A minibinder against a Hyphomicrobiales response regulator receiver domain

A methionine near the end of a target helix marks this site, with valines and a phenylalanine before it and a proline-containing loop after it. The target is a response regulator receiver domain-containing protein from Hyphomicrobiales, and the binder is a three-helix minibinder of 63 residues.

Target sequence: MACKILIVEDEFIVATEIEYLVAESGNEPVGIAADMPAARRLADKADVAFVDLNLRDGPTGHEIGRMLAQEHNVTVIYITANPSQLGRGVPGTLGVIPKPVTEHEMTEAINFAIAVRTVMDSPIRVPAPSRLRLFSFNDGEGAVA

Starting design: SVEDWIELFLAFANNMGPLAKSMADEEAMLREAAERALAAIEDPDEREAFERAYEEFMRKLRQ

This is the structural model for those sequences.
Amino acid sequence: MACKILIVEDEFIVATEIEYLVAESGNEPVGIAADMPAARRLADKADVAFVDLNLRDGPTGHEIGRMLAQEHNVTVIYITANPSQLGRGVPGTLGVIPKPVTEHEMTEAINFAIAVRTVMDSPIRVPAPSRLRLFSFNDGEGAVA
Amino acid sequence: SVEDWIELFLAFANNMGPLAKSMADEEAMLREAAERALAAIEDPDEREAFERAYEEFMRKLRQ
Repeated sequence: MACKILIVEDEFIVATEIEYLVAESGNEPVGIAADMPAARRLADKADVAFVDLNLRDGPTGHEIGRMLAQEHNVTVIYITANPSQLGRGVPGTLGVIPKPVTEHEMTEAINFAIAVRTVMDSPIRVPAPSRLRLFSFNDGEGAVA
Repeated sequence: SVEDWIELFLAFANNMGPLAKSMADEEAMLREAAERALAAIEDPDEREAFERAYEEFMRKLRQ
């Protein structure tokens, strides 16, 4: 099932590489946003978003991810060189992967985000990227144990 | 492995569960998601491990 995927990234080469991988996975890249105003304009077109923290308009990615998730029901994965800036995470968003991200890792992230959204329709076992740190706010301790 | 299923369920529960309109709707949605995942797990030991993770999550949610 094709998902509409927004890329929030201000580095052109990185953004176009992610855009290519989204298309190669059979999904629809809905655009590249380099700042908050662009992300807000594209928010209603997206099912999934990959969001960098440090953007053209400063370190606005944290709030962009929150807005996309909480206000537009977008499944958000952060991709950033500075994952510690997210602390425990952002409520409503899925998690964070540290940069640099390999092509394989990005493909796993795309597939996992889609699987999370489609569990009720067609659950498919899909591994999460090993470096994805999932956020959890209902359980401050590990869910497995 | 069943760890992939558990991780997928927990990600679903934390990301999609809060979008439910009420606590009762959230619990019904999570129960159905868990049942669908369990149907795909063939190994009885893995099914038991998944069920344990599901019940622990639901216990904490209901607090």

All structures and binding outcomes here are a model's predictions, not measurements. At the start, binder helix 1 lays L8, A11 and F12 along the target helix bearing F112, V116, V119 and M120, while its W5 rests on the following loop. Helix 2 also reaches target M120, and helix 3 meets target N138. Each mutant is made from, and compared with, the working design, meaning the best so far.

N14L, in helix 1, makes the binder far less likely to bind, by the model. The asparagine lies against target S136, and with leucine there is no reliable placement of the binder to inspect. A polar amide probably suits this loop because it can hydrogen bond to exposed groups that leucine would only cover.

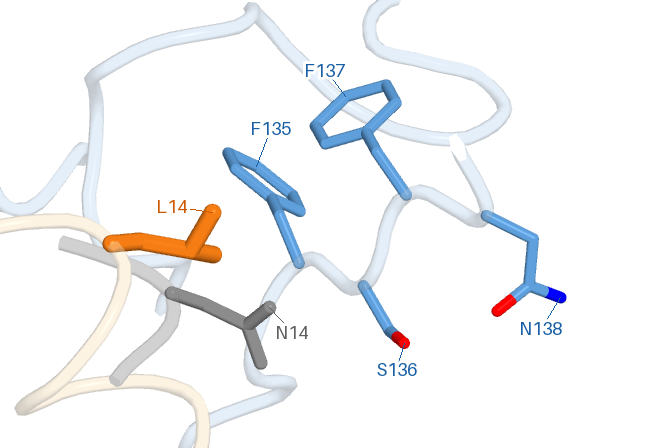
N14L beside target F135, S136, F137 and N138, with the old side chain in gray, the new one in orange and target residues in blue. Throughout, dashed lines are the polar contacts of just the one model drawn; the text follows the consensus of the predictions, so the two can differ.

The calculation strongly disfavors R36V, in helix 2. The arginine hydrogen bonds to the backbone of target M120 and lies across M120 and P123, whereas the mutant yields no trustworthy complex. Valine cannot make that bond and is likely too short to cover the same surface.

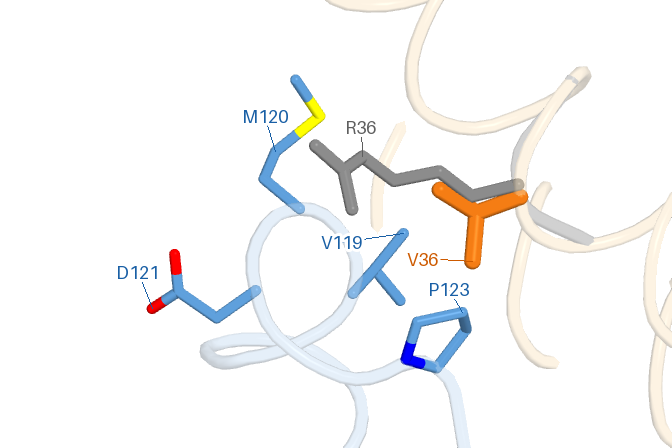
R36V overlaid on the earlier design's pose, near target V119, M120, D121 and P123.

E7N+E26Y, changing helices 1 and 2, is favored by the calculation. Binder E7 only grazes target F112, A128 and L134, while N7 settles against L134. Y26 reaches target V144, where E26 had no lasting partner. Elsewhere, binder N14 trades its S136 contact for a hydrogen bond to the target T93 backbone, P18 meets target Q70 and G92, and L8 loses target F112. Removing charges near nonpolar surface may help, but neither change is tested alone. Both enter the working design.

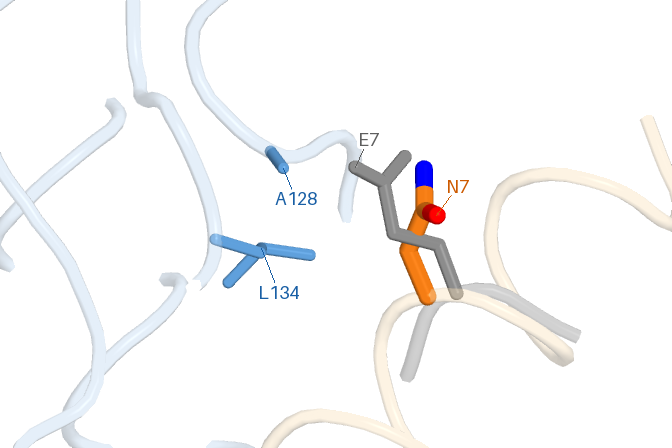
E7N with target A128 and L134.

A20Y, in the loop after helix 1, leaves the binder about as likely to bind, by the model. The alanine skims target V144. The tyrosine makes a backbone-to-backbone hydrogen bond with target A145, which does not use its ring, and binder R36 loses target P123. Gain and loss may cancel, and A20 stays.

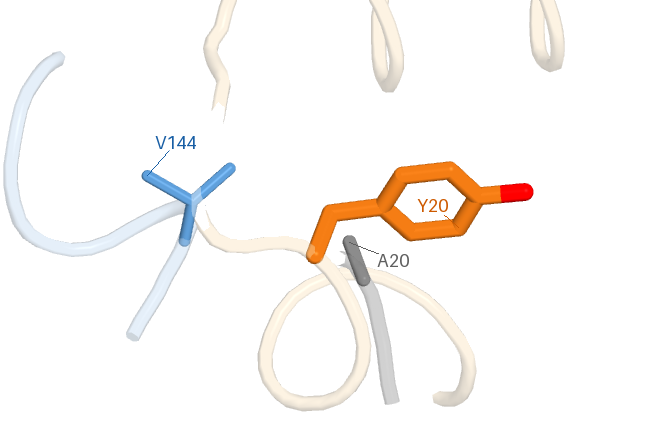
A20Y next to target V144.

L8R+E46M, in helices 1 and 3, is heavily disfavored by the calculation. Binder L8 sits on target A115, V116 and V119, and E46 brushes target R125; the mutant cannot be placed with confidence. Burying a charge in that nonpolar patch is a plausible cause, though losing an acid near R125 could also matter, and the two effects are not separated.

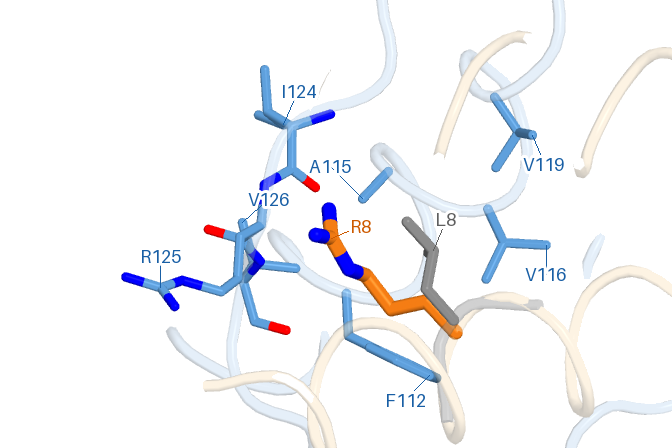
L8R overlaid on the earlier design's pose, among target F112, A115, V116, V119 and I124 to V126.

With L61Y, near the end of helix 3, the binder is less likely to bind, by the model. The backbone of L61 hydrogen bonds to target N138, but tyrosine makes only glancing contact with N138 and A143. The bond from binder N14 to target T93 also goes. The larger ring may shift the helix end out of position.

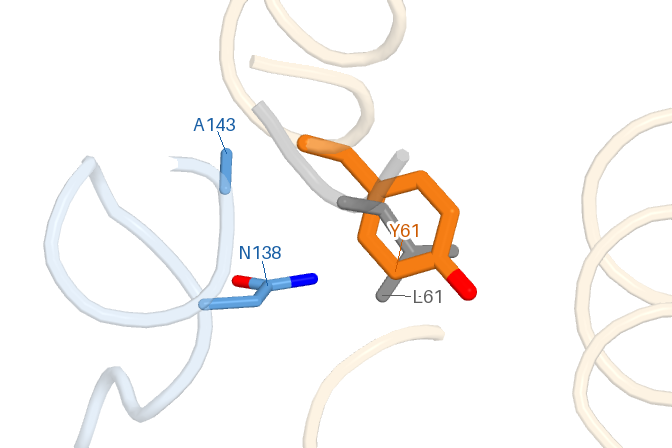
L61Y with target N138 and A143.

The calculation disfavors W5Y+L61Y by a wide margin. In helix 1, Y5 keeps target I124 and R125 but loses the tryptophan's contact with P123, and Y61 again lacks the backbone bond. Binder N14 switches its hydrogen bond from target T93 to F137, while N7 and P18 lose target L134 and Q70, respectively. Since L61Y alone costs less, the smaller ring at position 5 appears to add a penalty.

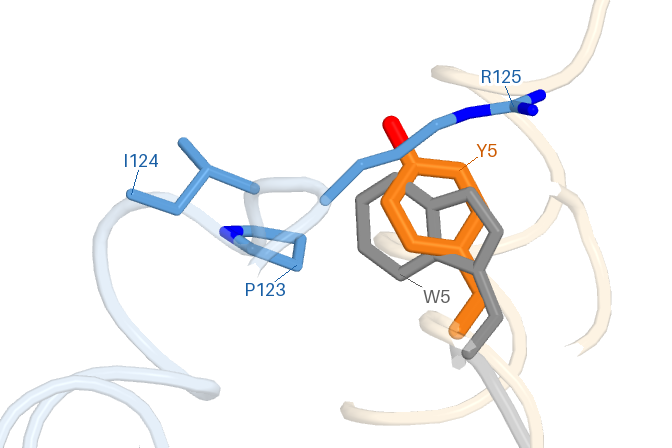
W5Y against target P123, I124 and R125.

L61R is less likely to bind than the working design, by the model. The backbone hydrogen bond to target N138 disappears, and arginine finds no stable partner. The difficulty at this position therefore seems to extend beyond rings to a long, charged side chain.

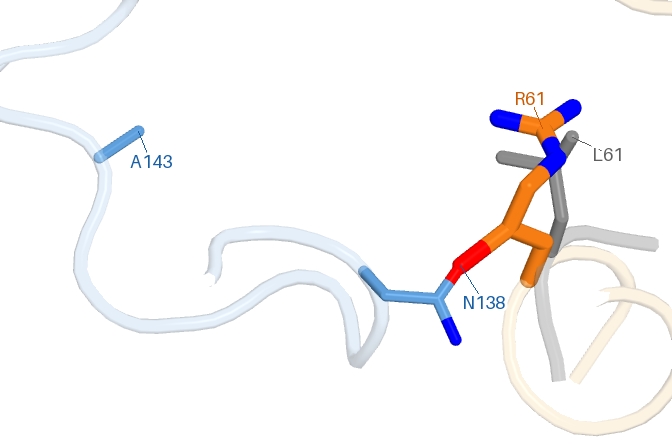
L61R near target N138 and A143.

W5F is disfavored by the calculation. Phenylalanine touches the same target residues as tryptophan, P123, I124 and R125, so the local contacts do not explain the result. Along the helix, binder S1, L8 and A11 gain contacts, while N7 and P18 lose some and N14 loses its bond to target T93. The broader tryptophan ring may seat the whole helix better.

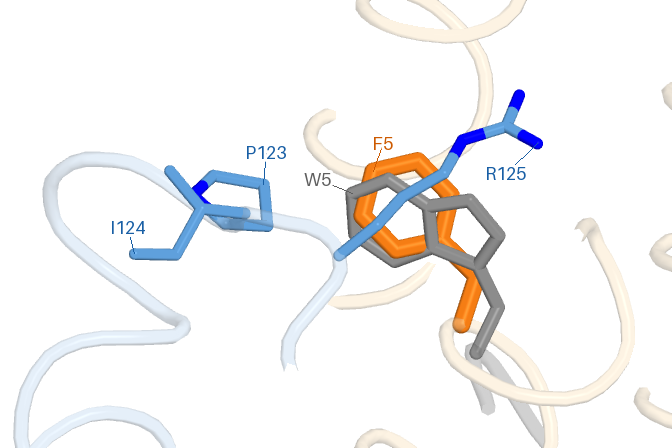
W5F beside target P123, I124 and R125.

A33I, in helix 2, leaves the binder much less likely to bind, by the model. The alanine is just within reach of target V119 and M120, and isoleucine gives no dependable bound structure. Light contact need not mean spare room: a branched side chain here may crowd the target or the binder's own helices.

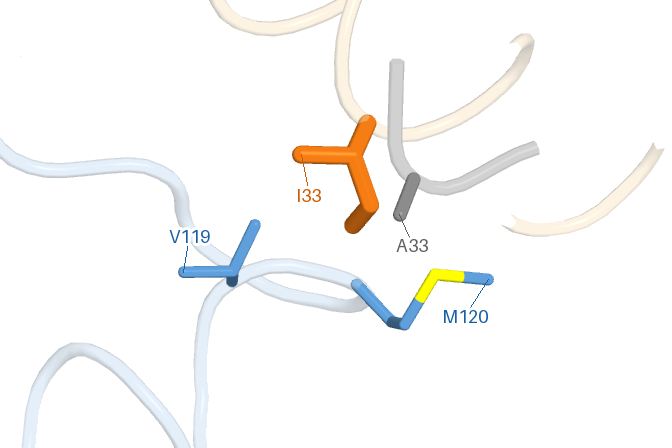
A33I with target V119 and M120.

The calculation disfavors L8V. Valine keeps target A115 and V116 and picks up F112, but no longer reaches V119. Binder A11, N14 and L19 gain contacts, while the N14 bond to target T93 is lost, along with contacts from N7 and P18. Nonpolar character alone seems insufficient, and leucine's extra reach and greater preference for helices may both count.

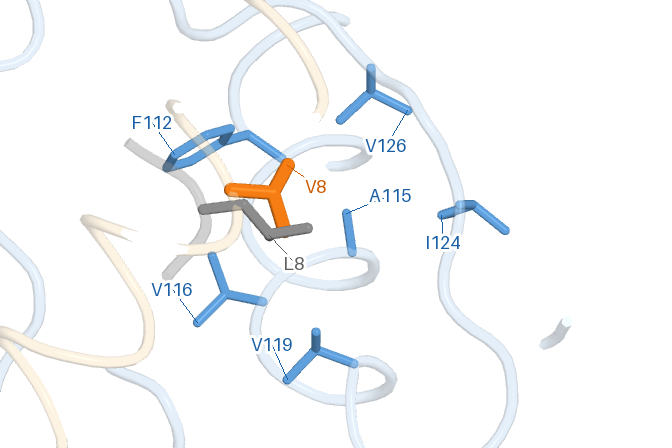
L8V among target F112, A115, V116, V119, I124 and V126.

By the model, W5K is far less likely to bind. The tryptophan spans target P123, I124 and R125, and no convincing complex emerges with lysine. A thin, flexible chain probably cannot replace the flat ring, and it would bring a positive charge close to R125.

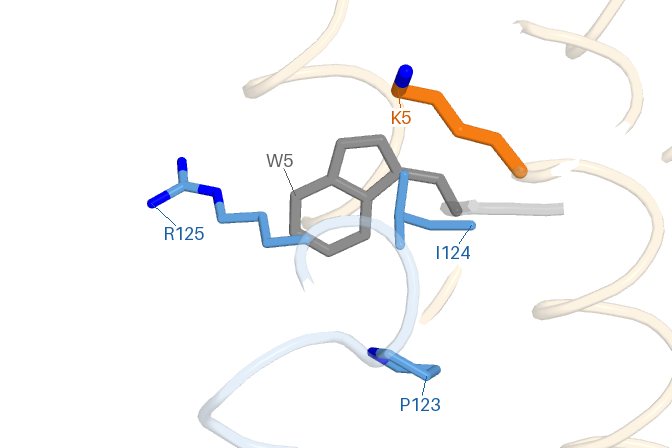
W5K near target P123, I124 and R125.

A33E is strongly disfavored by the calculation. In place of alanine's faint contact with target V119 and M120, the binder's position becomes uncertain altogether. An acid is a poor match for these nonpolar neighbors, but isoleucine also fares badly, so size is the simpler shared explanation.

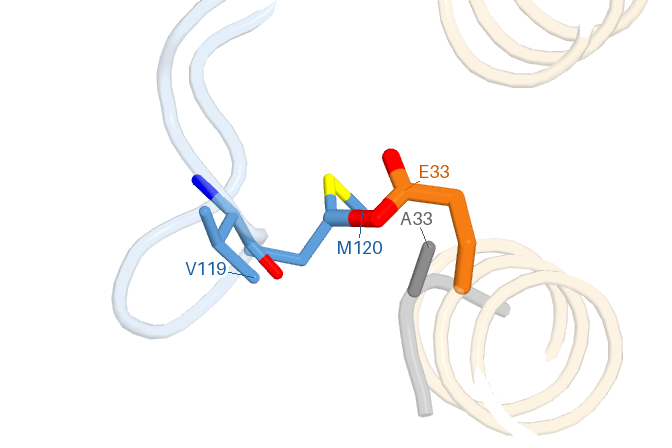
A33E beside target V119 and M120.

A11G, in the middle of helix 1, makes binding much less likely, by the model. The alanine methyl rests on target F112, and without it the model settles on no clear arrangement. Glycine probably both leaves a gap and loosens the helix that carries most of the interface.

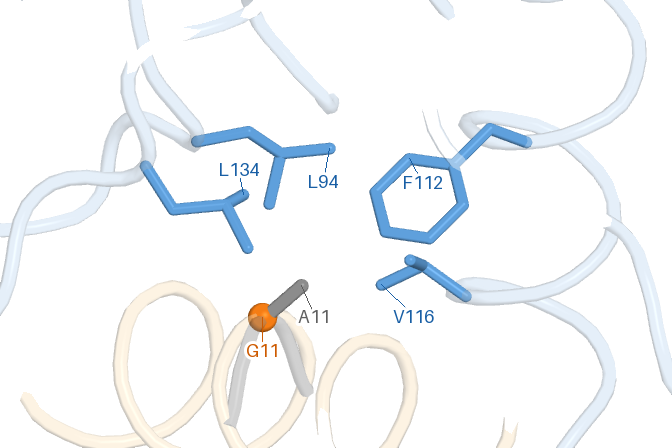
A11G overlaid on the earlier design's pose, with target L94, F112, V116 and L134.

L61F is disfavored by the calculation. Phenylalanine only skims target N138 and A143, and the backbone hydrogen bond is lost, although binder Y26 gains contact with A143. Tyrosine, arginine and phenylalanine all give up this bond, which suggests that the more compact leucine lets the backbone approach N138.

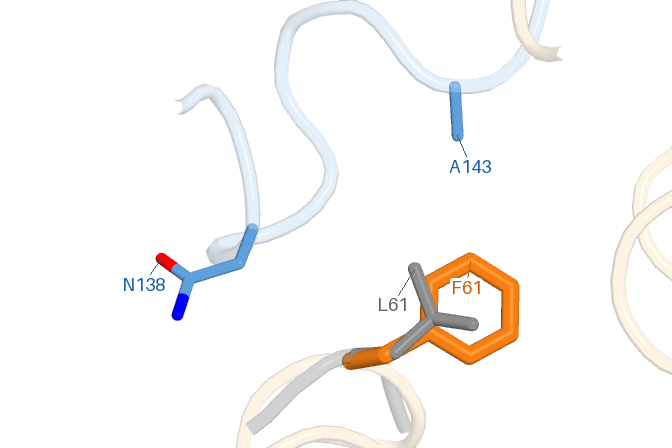
L61F next to target N138 and A143.

A37I, in helix 2, makes the binder far more likely to bind, by the model. Alanine hardly reaches target P123, whereas isoleucine presses against both V119 and P123, with no contacts changing elsewhere. It appears to fill a nonpolar hollow where the target helix turns into its loop, space that seems unavailable one turn earlier at binder position 33. The working design takes on A37I.

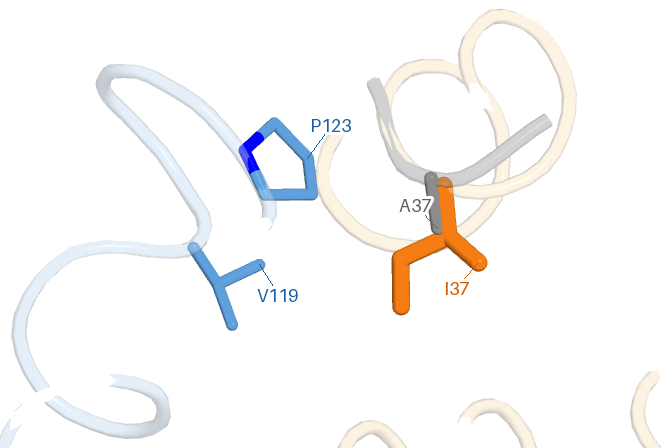
A37I with target V119 and P123.

The calculation favors F57N, in helix 3. Asparagine keeps the backbone hydrogen bond to target N138, replaces the ring's packing there with a side-chain hydrogen bond, and lies against target F137. Binder L10 now meets target L134 and F137, and A11 meets target L94, though N14 loses its bond to T93. The smaller, polar residue may let this target loop draw closer. F57N is carried forward.

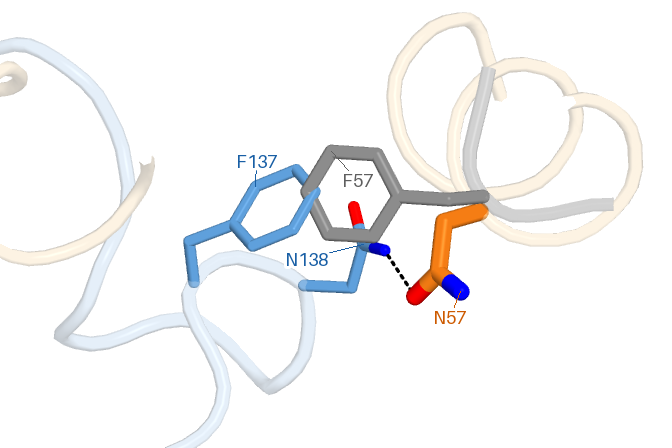
F57N beside target F137 and N138.

With P18M, late in helix 1, the binder is far less likely to bind, by the model. Methionine keeps proline's contacts with target Q70 and G92 and adds P91, and binder N14 regains its bond to target T93. However, L10 loses target L134 and F137, and A11 loses target V116. Proline may hold the helix end in a shape that keeps those central residues seated.

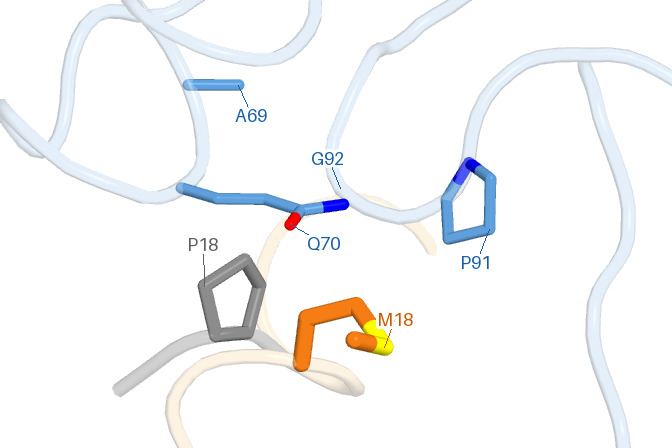
P18M near target A69, Q70, P91 and G92.

L10K, in helix 1, is disfavored by the calculation. Leucine nestles against target L134 and F137, while lysine holds no consistent contact. Binder A11, A13 and N15 also lose their packing against target V116, F137 and T75, respectively. A charged side chain is probably a poor partner for this nonpolar face of the loop, and L10 stays.

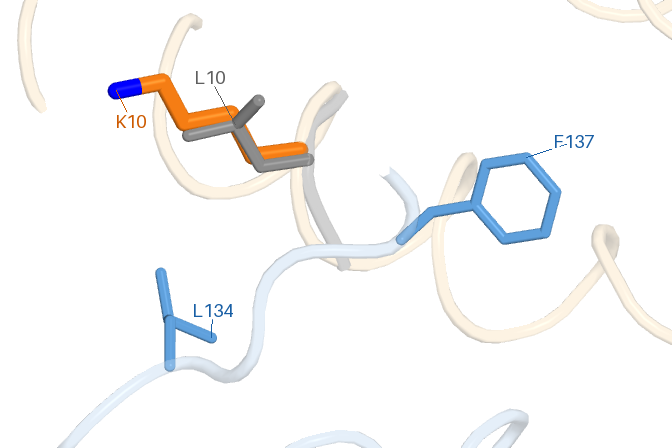
L10K with target L134 and F137.

The best design overall is E7N+E26Y+A37I+F57N. By the model it is far more likely to bind than the start, and its interface is predicted with confidence.

Final design: SVEDWINLFLAFANNMGPLAKSMADYEAMLREAAERILAAIEDPDEREAFERAYEENMRKLRQ

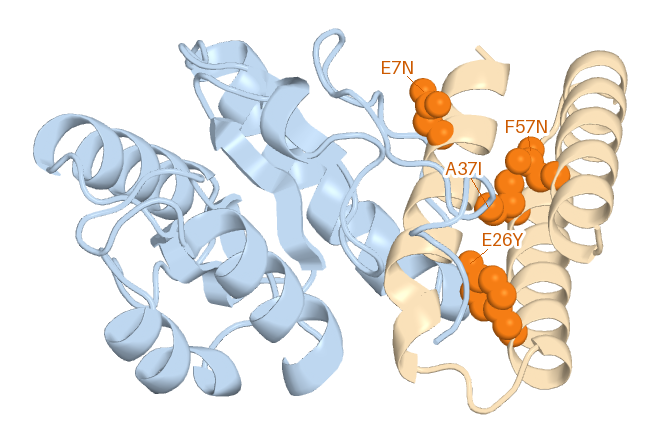
The whole final complex, with the target in pale blue, the binder in pale orange and side chains that differ from the start as orange spheres.

The predictions favor a binder that covers the target's nonpolar stretch from F112 to I124 with closely fitted side chains. That means tryptophan at binder position 5, leucine at 8, alanine at 11 and isoleucine at 37, with F12, never varied, lying on target V119 and M120. Position 33 does best small, and position 36 as an arginine that reaches the M120 backbone.

Along the target loop from L134 to N138, the predictions favor nonpolar packing combined with neutral hydrogen bonding. Binder L10 covers target L134 and F137, N57 bonds to target N138, and L61 keeps its backbone bond to the same residue. In the final complex, binder N14 bonds to the backbones of target L94, F135 and F137. Toward the edges, proline is preferred to methionine at 18, and N7 and Y26 are preferred as a pair over glutamates.

The changes to avoid, by the calculation, are charges on the nonpolar contacts, smaller residues at 5, 8 or 11, larger ones at 33 or 61, and nonpolar replacements for the hydrogen bonding side chains at 14 and 36.